# Reading a minibinder interface on a Dietzia cupin

The target is a cupin type-2 domain-containing protein from Dietzia: MTFREITIEPGAGTGEHCHYGQLIAVVEQGELTHYADIHPGGVHVYSAGESIIEGAGYPHEGRNEGDEDVVLMVTYVIPEGKPLAETDLANCDH

The starting design is an 86-residue minibinder: QSFNEEARKFMKEIFKVVRQLNKYRKGGDPKKARKYAESQHEKFKKLFKDNPEVLELVDEYFDRITYMLSNGIPFKYETVKNKAFV

The predicted pose of the binder on its target:
């Protein structure tokens, strides 16, 4: 179990990836633009005060397309021995 | 009460719990850490009594916390910039 405080500067992003377990994130500041096929239209913008639950397997990408820092609080519940993120998309759901 | 509002409240409270548990571990007081975790588990059950989805998270998180305390496993708490996966 991992706990992170994350800052994403304007114009930065995570790159496309998936997870082997569940994440819960809360946007404390800024707006996170979240790209994933599970969203209607392929994108959802999470504003300050909103929460995000990411299930295992699906590819997604988070970006800061705004002009202030994005600040997140995130919990990672990932199987032991697995990385917090998988960047080899062949190992993600499609 | 929306799930977003309840999840945000859960996240704010669980981060406080983990910070306090780390203080008890640094102070070398595992009995205080265990008692605090048990007390906080009951507090969270009351806070989220009307939300079964959040109650499942409460039980899952505090079961993991109890396991980590019993086995001397540190709570990983990190501050990360730009290269964080969400």
């Amino acid at each position: 179990m991992t706990f992170r405080e994350i800052t994403i500067e304007p114009g930065a992003g995570t790159g496309e990836h998936c997870h082997y377990g569940q994440l819960i994130a809360v946007v404390e500041q800024g707006e996170l633009t979240h790209y994933a096929d599970i969203h209607p239209g392929g994108v959802h913008v999470y504003s300050a005060g909103e929460s995000i639950i990411e299930g295992a397997g699906y590819p997604h990408e988070g970006r800061n397309e705004g002009d202030e820092d994005v600040v997140l609080m995130v919990t990672y519940v990932i199987p032991e021995g697995k990385p917090l993120a998988e960047t080899d998309l062949a190992n993600c759901d499609h | 009460q929306s799930f977003n509002e309840e999840a945000r409240k859960f996240m704010k409270e669980i981060f406080k719990v983990v910070r306090q548990l780390n203080k008890y571990r640094k102070g070398g007081d595992p009995k205080k850490a265990r008692k605090y975790a048990e007390s906080q588990h009951e507090k969270f059950k009351k806070l989220f009594k009307d939300n079964p989805e959040v109650l499942e998270l409460v039980d899952e998180y505090f079961d993991r916390i109890t396991y980590m305390l019993s086995n001397g496993i540190p709570f990983k708490y990190e501050t990360v910039k730009n290269k964080a996966f969400v």

The site has three parts. Binder helices 1 and 3 cover a largely hydrophobic sheet face that includes target F3, I24, V26 and M73 to V77. A binder strand pairs with the target's strand from F3 to T7, and the binder's tail reaches target H17, H60 and Y76.

All structures and outcomes here come from computer prediction, with nothing measured in the laboratory. Each mutant is built on, and compared with, the incumbent, the best design so far.

## F to Y at position 15, K to M at 81, F to L at 85

Binder F15 rests on target F3 and M73 to T75, K81 forms a salt bridge with target E9, and F85 lies against target T14, H17, A85 and T87. What happens when all three change?

The mutant is predicted to bind far more weakly. It cannot be placed reliably on the target, so contacts cannot explain the loss.

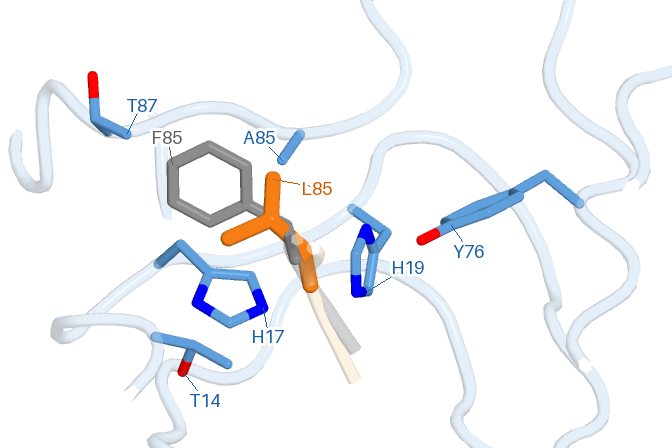
F to L at position 85, with the old side chain gray, the new one orange, and target residues including T14, H17 and Y76 blue. Each close-up shows one of several predicted models, with close polar atoms joined by dashes; the text counts only contacts that most of the models share.

## N to T at position 4, R to L at 8, M to Y at 11

In helix 1, binder N4 hydrogen-bonds to target S51, R8 meets target V26 and G49, and M11 nestles among target I24, V26, V74 and T75. How do their replacements fare?

The modelled interface deteriorates sharply. T4 and L8 make no lasting contact, Y11 keeps only target I24, and binder Y61 loses its hydrogen bond to target T75. The helices may sit differently, though no single mutation can be blamed.

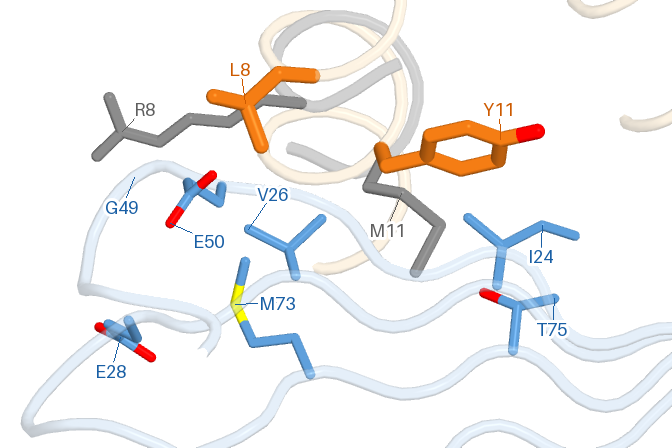
M to Y at position 11 and R to L at 8, near target I24, V26 and G49.

## R to Q at position 19, Y to W at 61, F to L at 85

Binder R19 pairs with target E5, while Y61 in helix 3 touches target M1, T75 and V77. What follows from changing them along with F85, beside target H17?

The calculation strongly disfavors the combination and finds no dependable binding arrangement. Losing a charge, a hydroxyl or the tail's ring could each contribute.

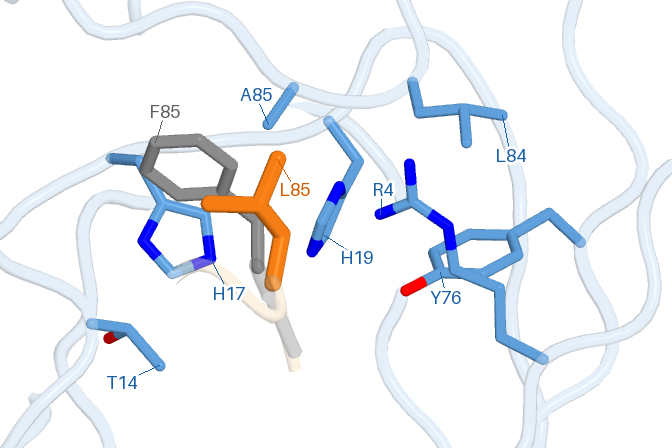
F to L at position 85, with target T14, H17, H19 and Y76.

## A to G at position 7, F to L at 15, E to M at 60

Binder A7 grazes target V26 and S51, F15 spans target F3 and M73 to T75, and E60 in helix 3 brushes target V77. Does this set help or hurt?

It is predicted to weaken binding. M60 gains contact with target Q22 and V77, but L15 retains only target F3. Lost sheet coverage, or glycine's tendency to loosen helices, may outweigh the gains.

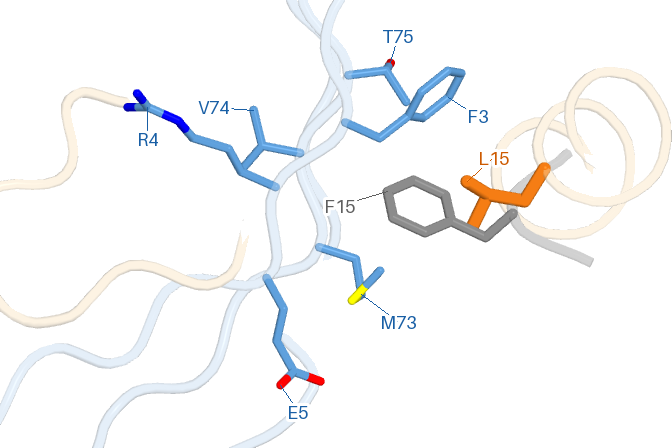
F to L at position 15, facing target F3 and M73 to T75.

## F to M at position 15

What if the only change is to binder F15, the ring over target F3 and M73 to T75?

This mutation is predicted to destabilize the complex greatly. M15 reaches target F3 and M73 but loses V74 and T75. Methionine is also hydrophobic, so the ring's breadth and rigidity probably matter.

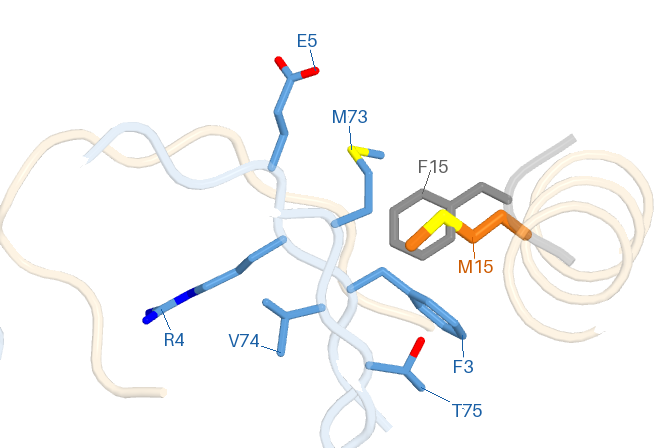
F to M at position 15, with target F3 and M73 to T75.

## V to W at position 86

The binder's last residue, V86, touches target L72, and its backbone hydrogen-bonds to target H17 and H60. What does a much larger side chain do?

The mutant is predicted to bind more weakly. W86 reaches widely, including target I6, L32, H34 and E54, while its backbone bonds switch to target H19 and Y76. Binder F85 also loses target T87. The bulk seems to displace the tail, at a cost the added contacts do not repay.

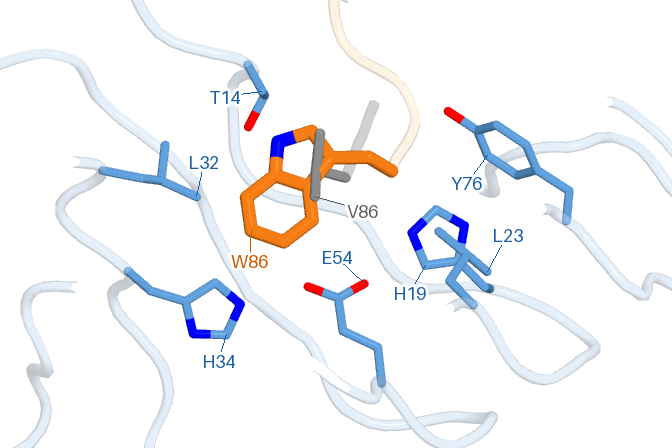
V to W at position 86, among target H19, L32, H34 and Y76.

## Y to S at position 61, M to F at 68, F to Q at 85

Binder Y61 covers target M1, T75 and V77, M68 in the same helix skims target M1, and F85 adjoins target H17. How does relocating aromatic bulk play out?

Predicted binding is much weaker, with no trustworthy placement of the binder. Trading interface rings for polar groups is a plausible cause.

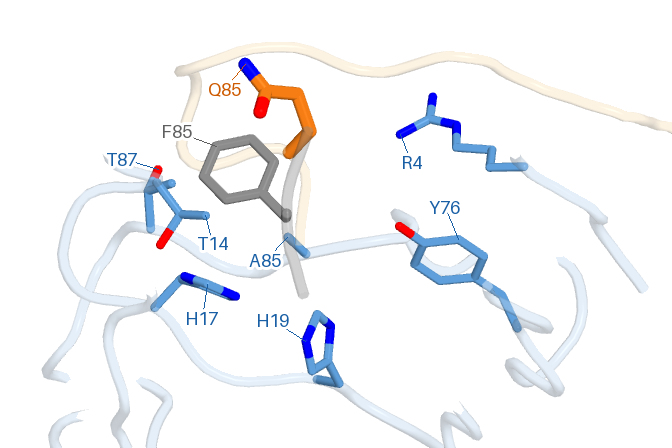
F to Q at position 85, overlaid on the incumbent's pose near target T14, H17 and Y76.

## Y to E at position 61, K to R at 81, F to M at 85

Binder Y61 hydrogen-bonds to target T75, K81 pairs with target E9, and F85 meets target H17. What comes of these substitutions?

They are heavily disfavored by the calculation, and the binder's position is uncertain. A carboxylate facing the hydrophobic sheet could be costly, but its effect is not isolated.

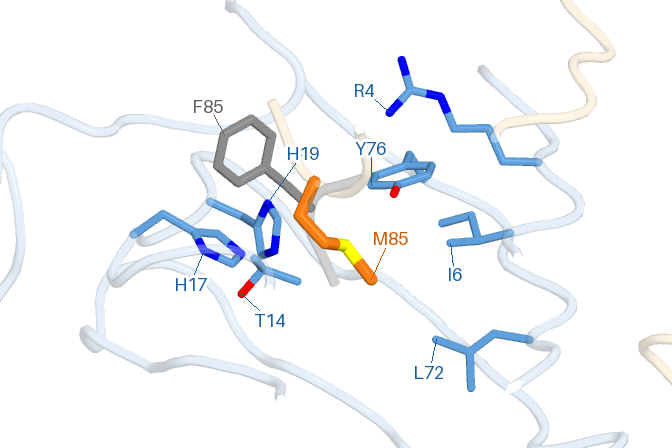
F to M at position 85, beside target T14, H17 and Y76.

## F to I at position 75

Binder F75, in the loop before the strand, has no consistent target partner. Does its identity matter?

The mutant is predicted to bind far more tightly and becomes the incumbent. I75 settles against target F3, and binder F15 adds contacts with target R4 and E5. The smaller, branched side chain probably fits better where helix and strand converge on the target.

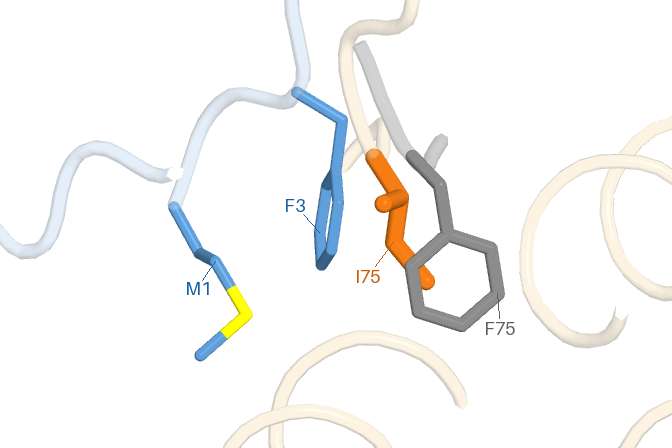
F to I at position 75, with target M1 and F3.

## F to L at position 15, Y to F at 61, K to Y at 81

Binder F15 now covers target F3 to E5 and M73 to T75, Y61 bonds to target T75, and K81 pairs with target E9. How does this trio of mutations compare?

It is predicted to weaken binding severely, leaving no reliable geometry. A ring, a hydroxyl and a charge vanish together, so their contributions cannot be separated.

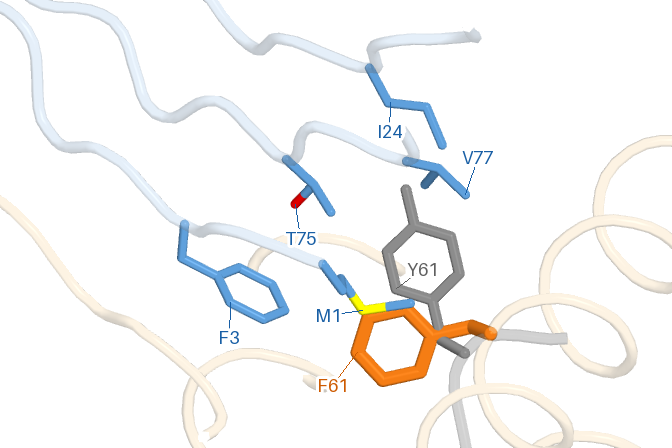
Y to F at position 61, near target M1, I24, T75 and V77.

## K to R at position 76

On the binder strand, K76 touches target T2 and pairs backbones with target F3. What does arginine bring?

Predicted binding is essentially unchanged, and the incumbent stays. R76 makes the same contacts, as might be expected when the hydrogen bonding runs through the backbone.

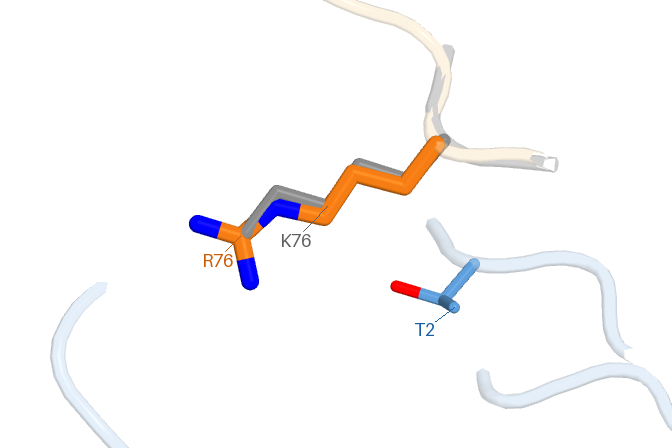
K to R at position 76, next to target T2.

## F to M at position 3, R to Q at 8, V to A at 18

Along helix 1, binder F3 leans on target S51 and I53, R8 now forms a salt bridge with target E28, and V18 touches target F3. What is the effect of replacing them?

The modelled interface deteriorates. M3 has no stable partner, Q8 keeps target V26 and G49 without the salt bridge, and A18 still meets target F3. Binder F15 and R19 both lose target E5, suggesting a looser fit along the helix.

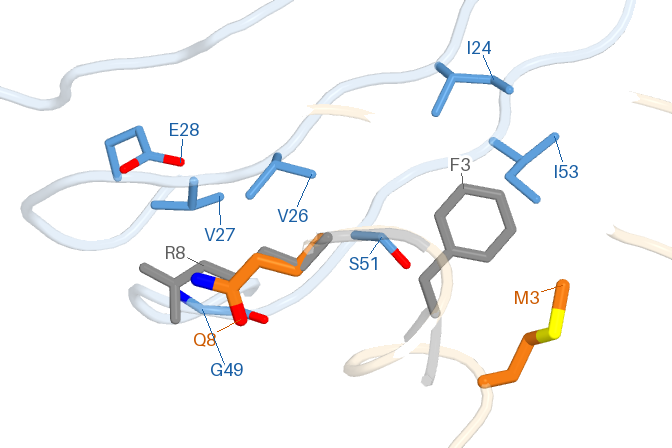
R to Q at position 8 and F to M at 3, with target V26, E28, S51 and I53.

## K to R at position 12

Binder K12, in helix 1, forms a salt bridge with target E28. Does the choice of cation count?

The calculation has no real preference, so lysine remains. R12 forms the same bridge, and either positive group appears to serve.

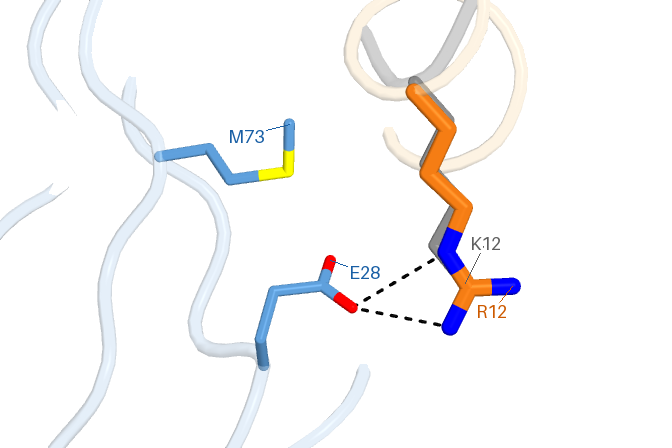
K to R at position 12, near target E28 and M73.

## V to I at position 80

Binder V80 lies against target R4 and I6 while pairing backbones with target E5 and T7. What does an extra carbon do?

The modelled interface holds level, and valine is kept. I80 loses target I6 but preserves the rest, probably because both branched residues suit a strand.

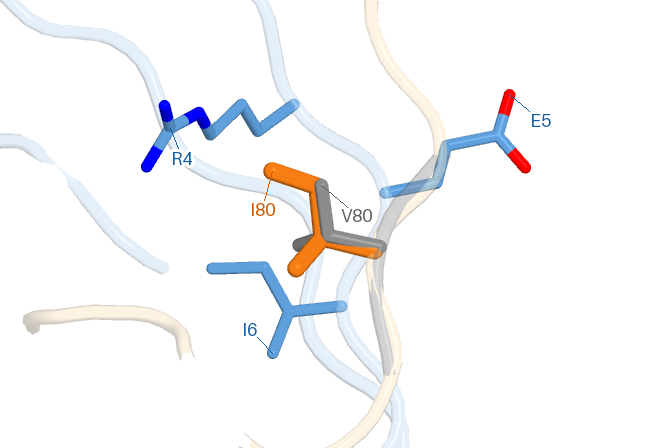
V to I at position 80, alongside target R4, E5 and I6.

## R to A at position 8

Binder R8 contacts target V26 and G49 and pairs with target E28. What if it is cut back?

Predicted affinity barely moves, and the incumbent stands. A8 keeps only target V26, while binder N4 gains a backbone hydrogen bond to target S51. This salt bridge therefore looks dispensable.

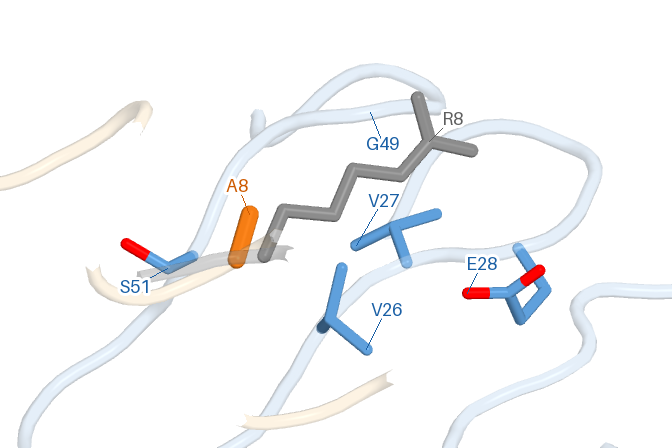
R to A at position 8, with target V26, E28 and G49.

## F to Y at position 85

In the incumbent, F85 sits against target H17, A85 and T87, its backbone bonded to target Y76. How is an added hydroxyl received?

The calculation is indifferent, so the mutation is not adopted here. Y85 keeps those contacts and adds target T14, suggesting that the shared ring does most of the work.

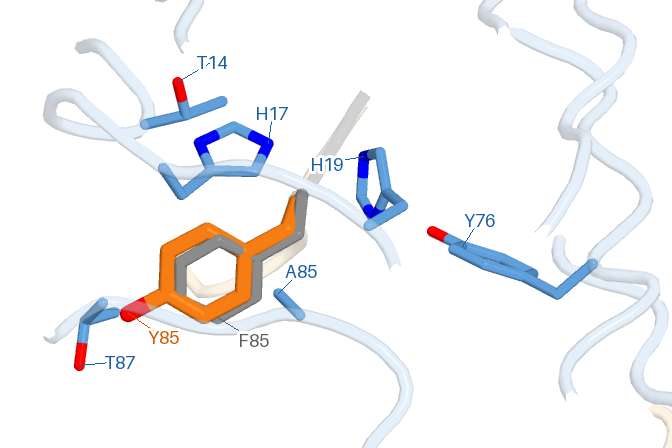
F to Y at position 85, among target T14, H17, Y76 and T87.

## A to M at position 7, K to R at 76, F to Y at 85

Binder A7 has no persistent contact, K76 touches target T2, and F85 meets target H17, A85 and T87. What do these mutations do together?

They are predicted to stabilize the complex, and all three pass into the new incumbent. M7 reaches target I24 and S51, R76 keeps lysine's contacts, Y85 adds target T14, and binder N4 gains target E50. Since the other two mutations are neutral alone, M7 filling a gap is a reasonable guess, but only the combination is tested.

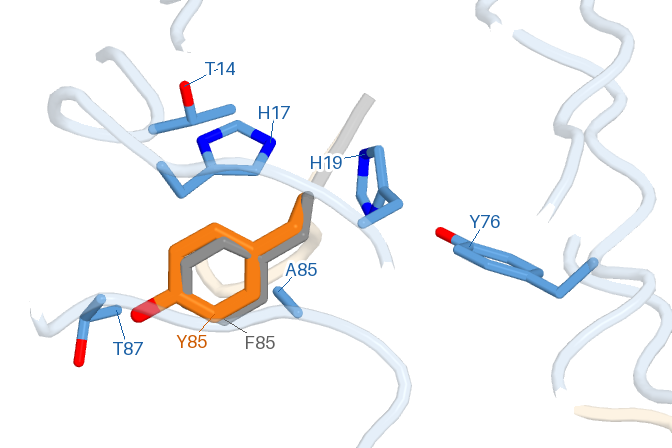
F to Y at position 85, with target T14, H17, A85 and T87.

## F to M at position 15, R to T at 64, M to Y at 68

Binder F15 spans target F3 to E5 and M73 to T75. In helix 3, R64 touches target M1 and V77, and M68 touches target M1. Which way does this set go?

The mutant is predicted to bind more weakly. M15 retains only target M73 and T64 only target M1, although Y68 hydrogen-bonds to the backbone of target M1. Binder R19 also loses its salt bridge. Removing the ring at 15 probably contributes, given that mutation's earlier result alone.

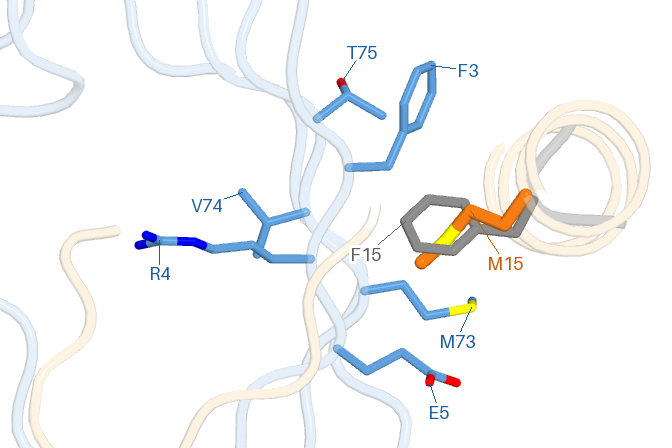
F to M at position 15, opposite target F3, E5 and M73.

## The resulting design

The best design carries A to M at position 7, F to I at 75, K to R at 76 and F to Y at 85. It is predicted to bind far more tightly than the starting design, and its interface is modelled with confidence.

Its sequence is: QSFNEEMRKFMKEIFKVVRQLNKYRKGGDPKKARKYAESQHEKFKKLFKDNPEVLELVDEYFDRITYMLSNGIPIRYETVKNKAYV

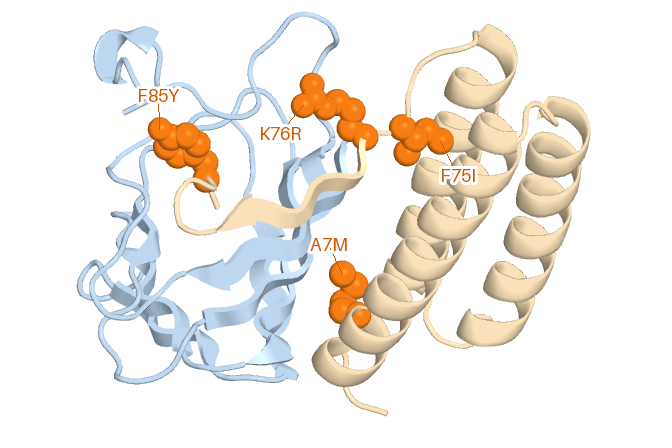
The whole final complex, with the target pale blue, the binder pale orange and side chains that differ from the start as orange spheres.

## What this target wants from a binder

The predictions favor close hydrophobic coverage of the target's sheet. The clearest evidence is for phenylalanine at binder position 15 and isoleucine at 75, both against target F3. Binder M7, M11 and Y61 extend that coverage, though their support comes only from combined mutations.

Binder positions 76 to 82 pair with the target's strand through the backbone and tolerate conservative changes at 76 and 80. Binder R19, E78 and K81 complement target E5, R4 and E9, but none is tested alone, and the charge at binder position 8 appears optional.

In the tail, the predictions accept phenylalanine or tyrosine at 85 and prefer compact valine to tryptophan at 86. They argue against replacing the ring at 15 with a flexible chain. Every mutant that alters Y61 or removes the ring at 85 is also strongly disfavored, although each carries other mutations too.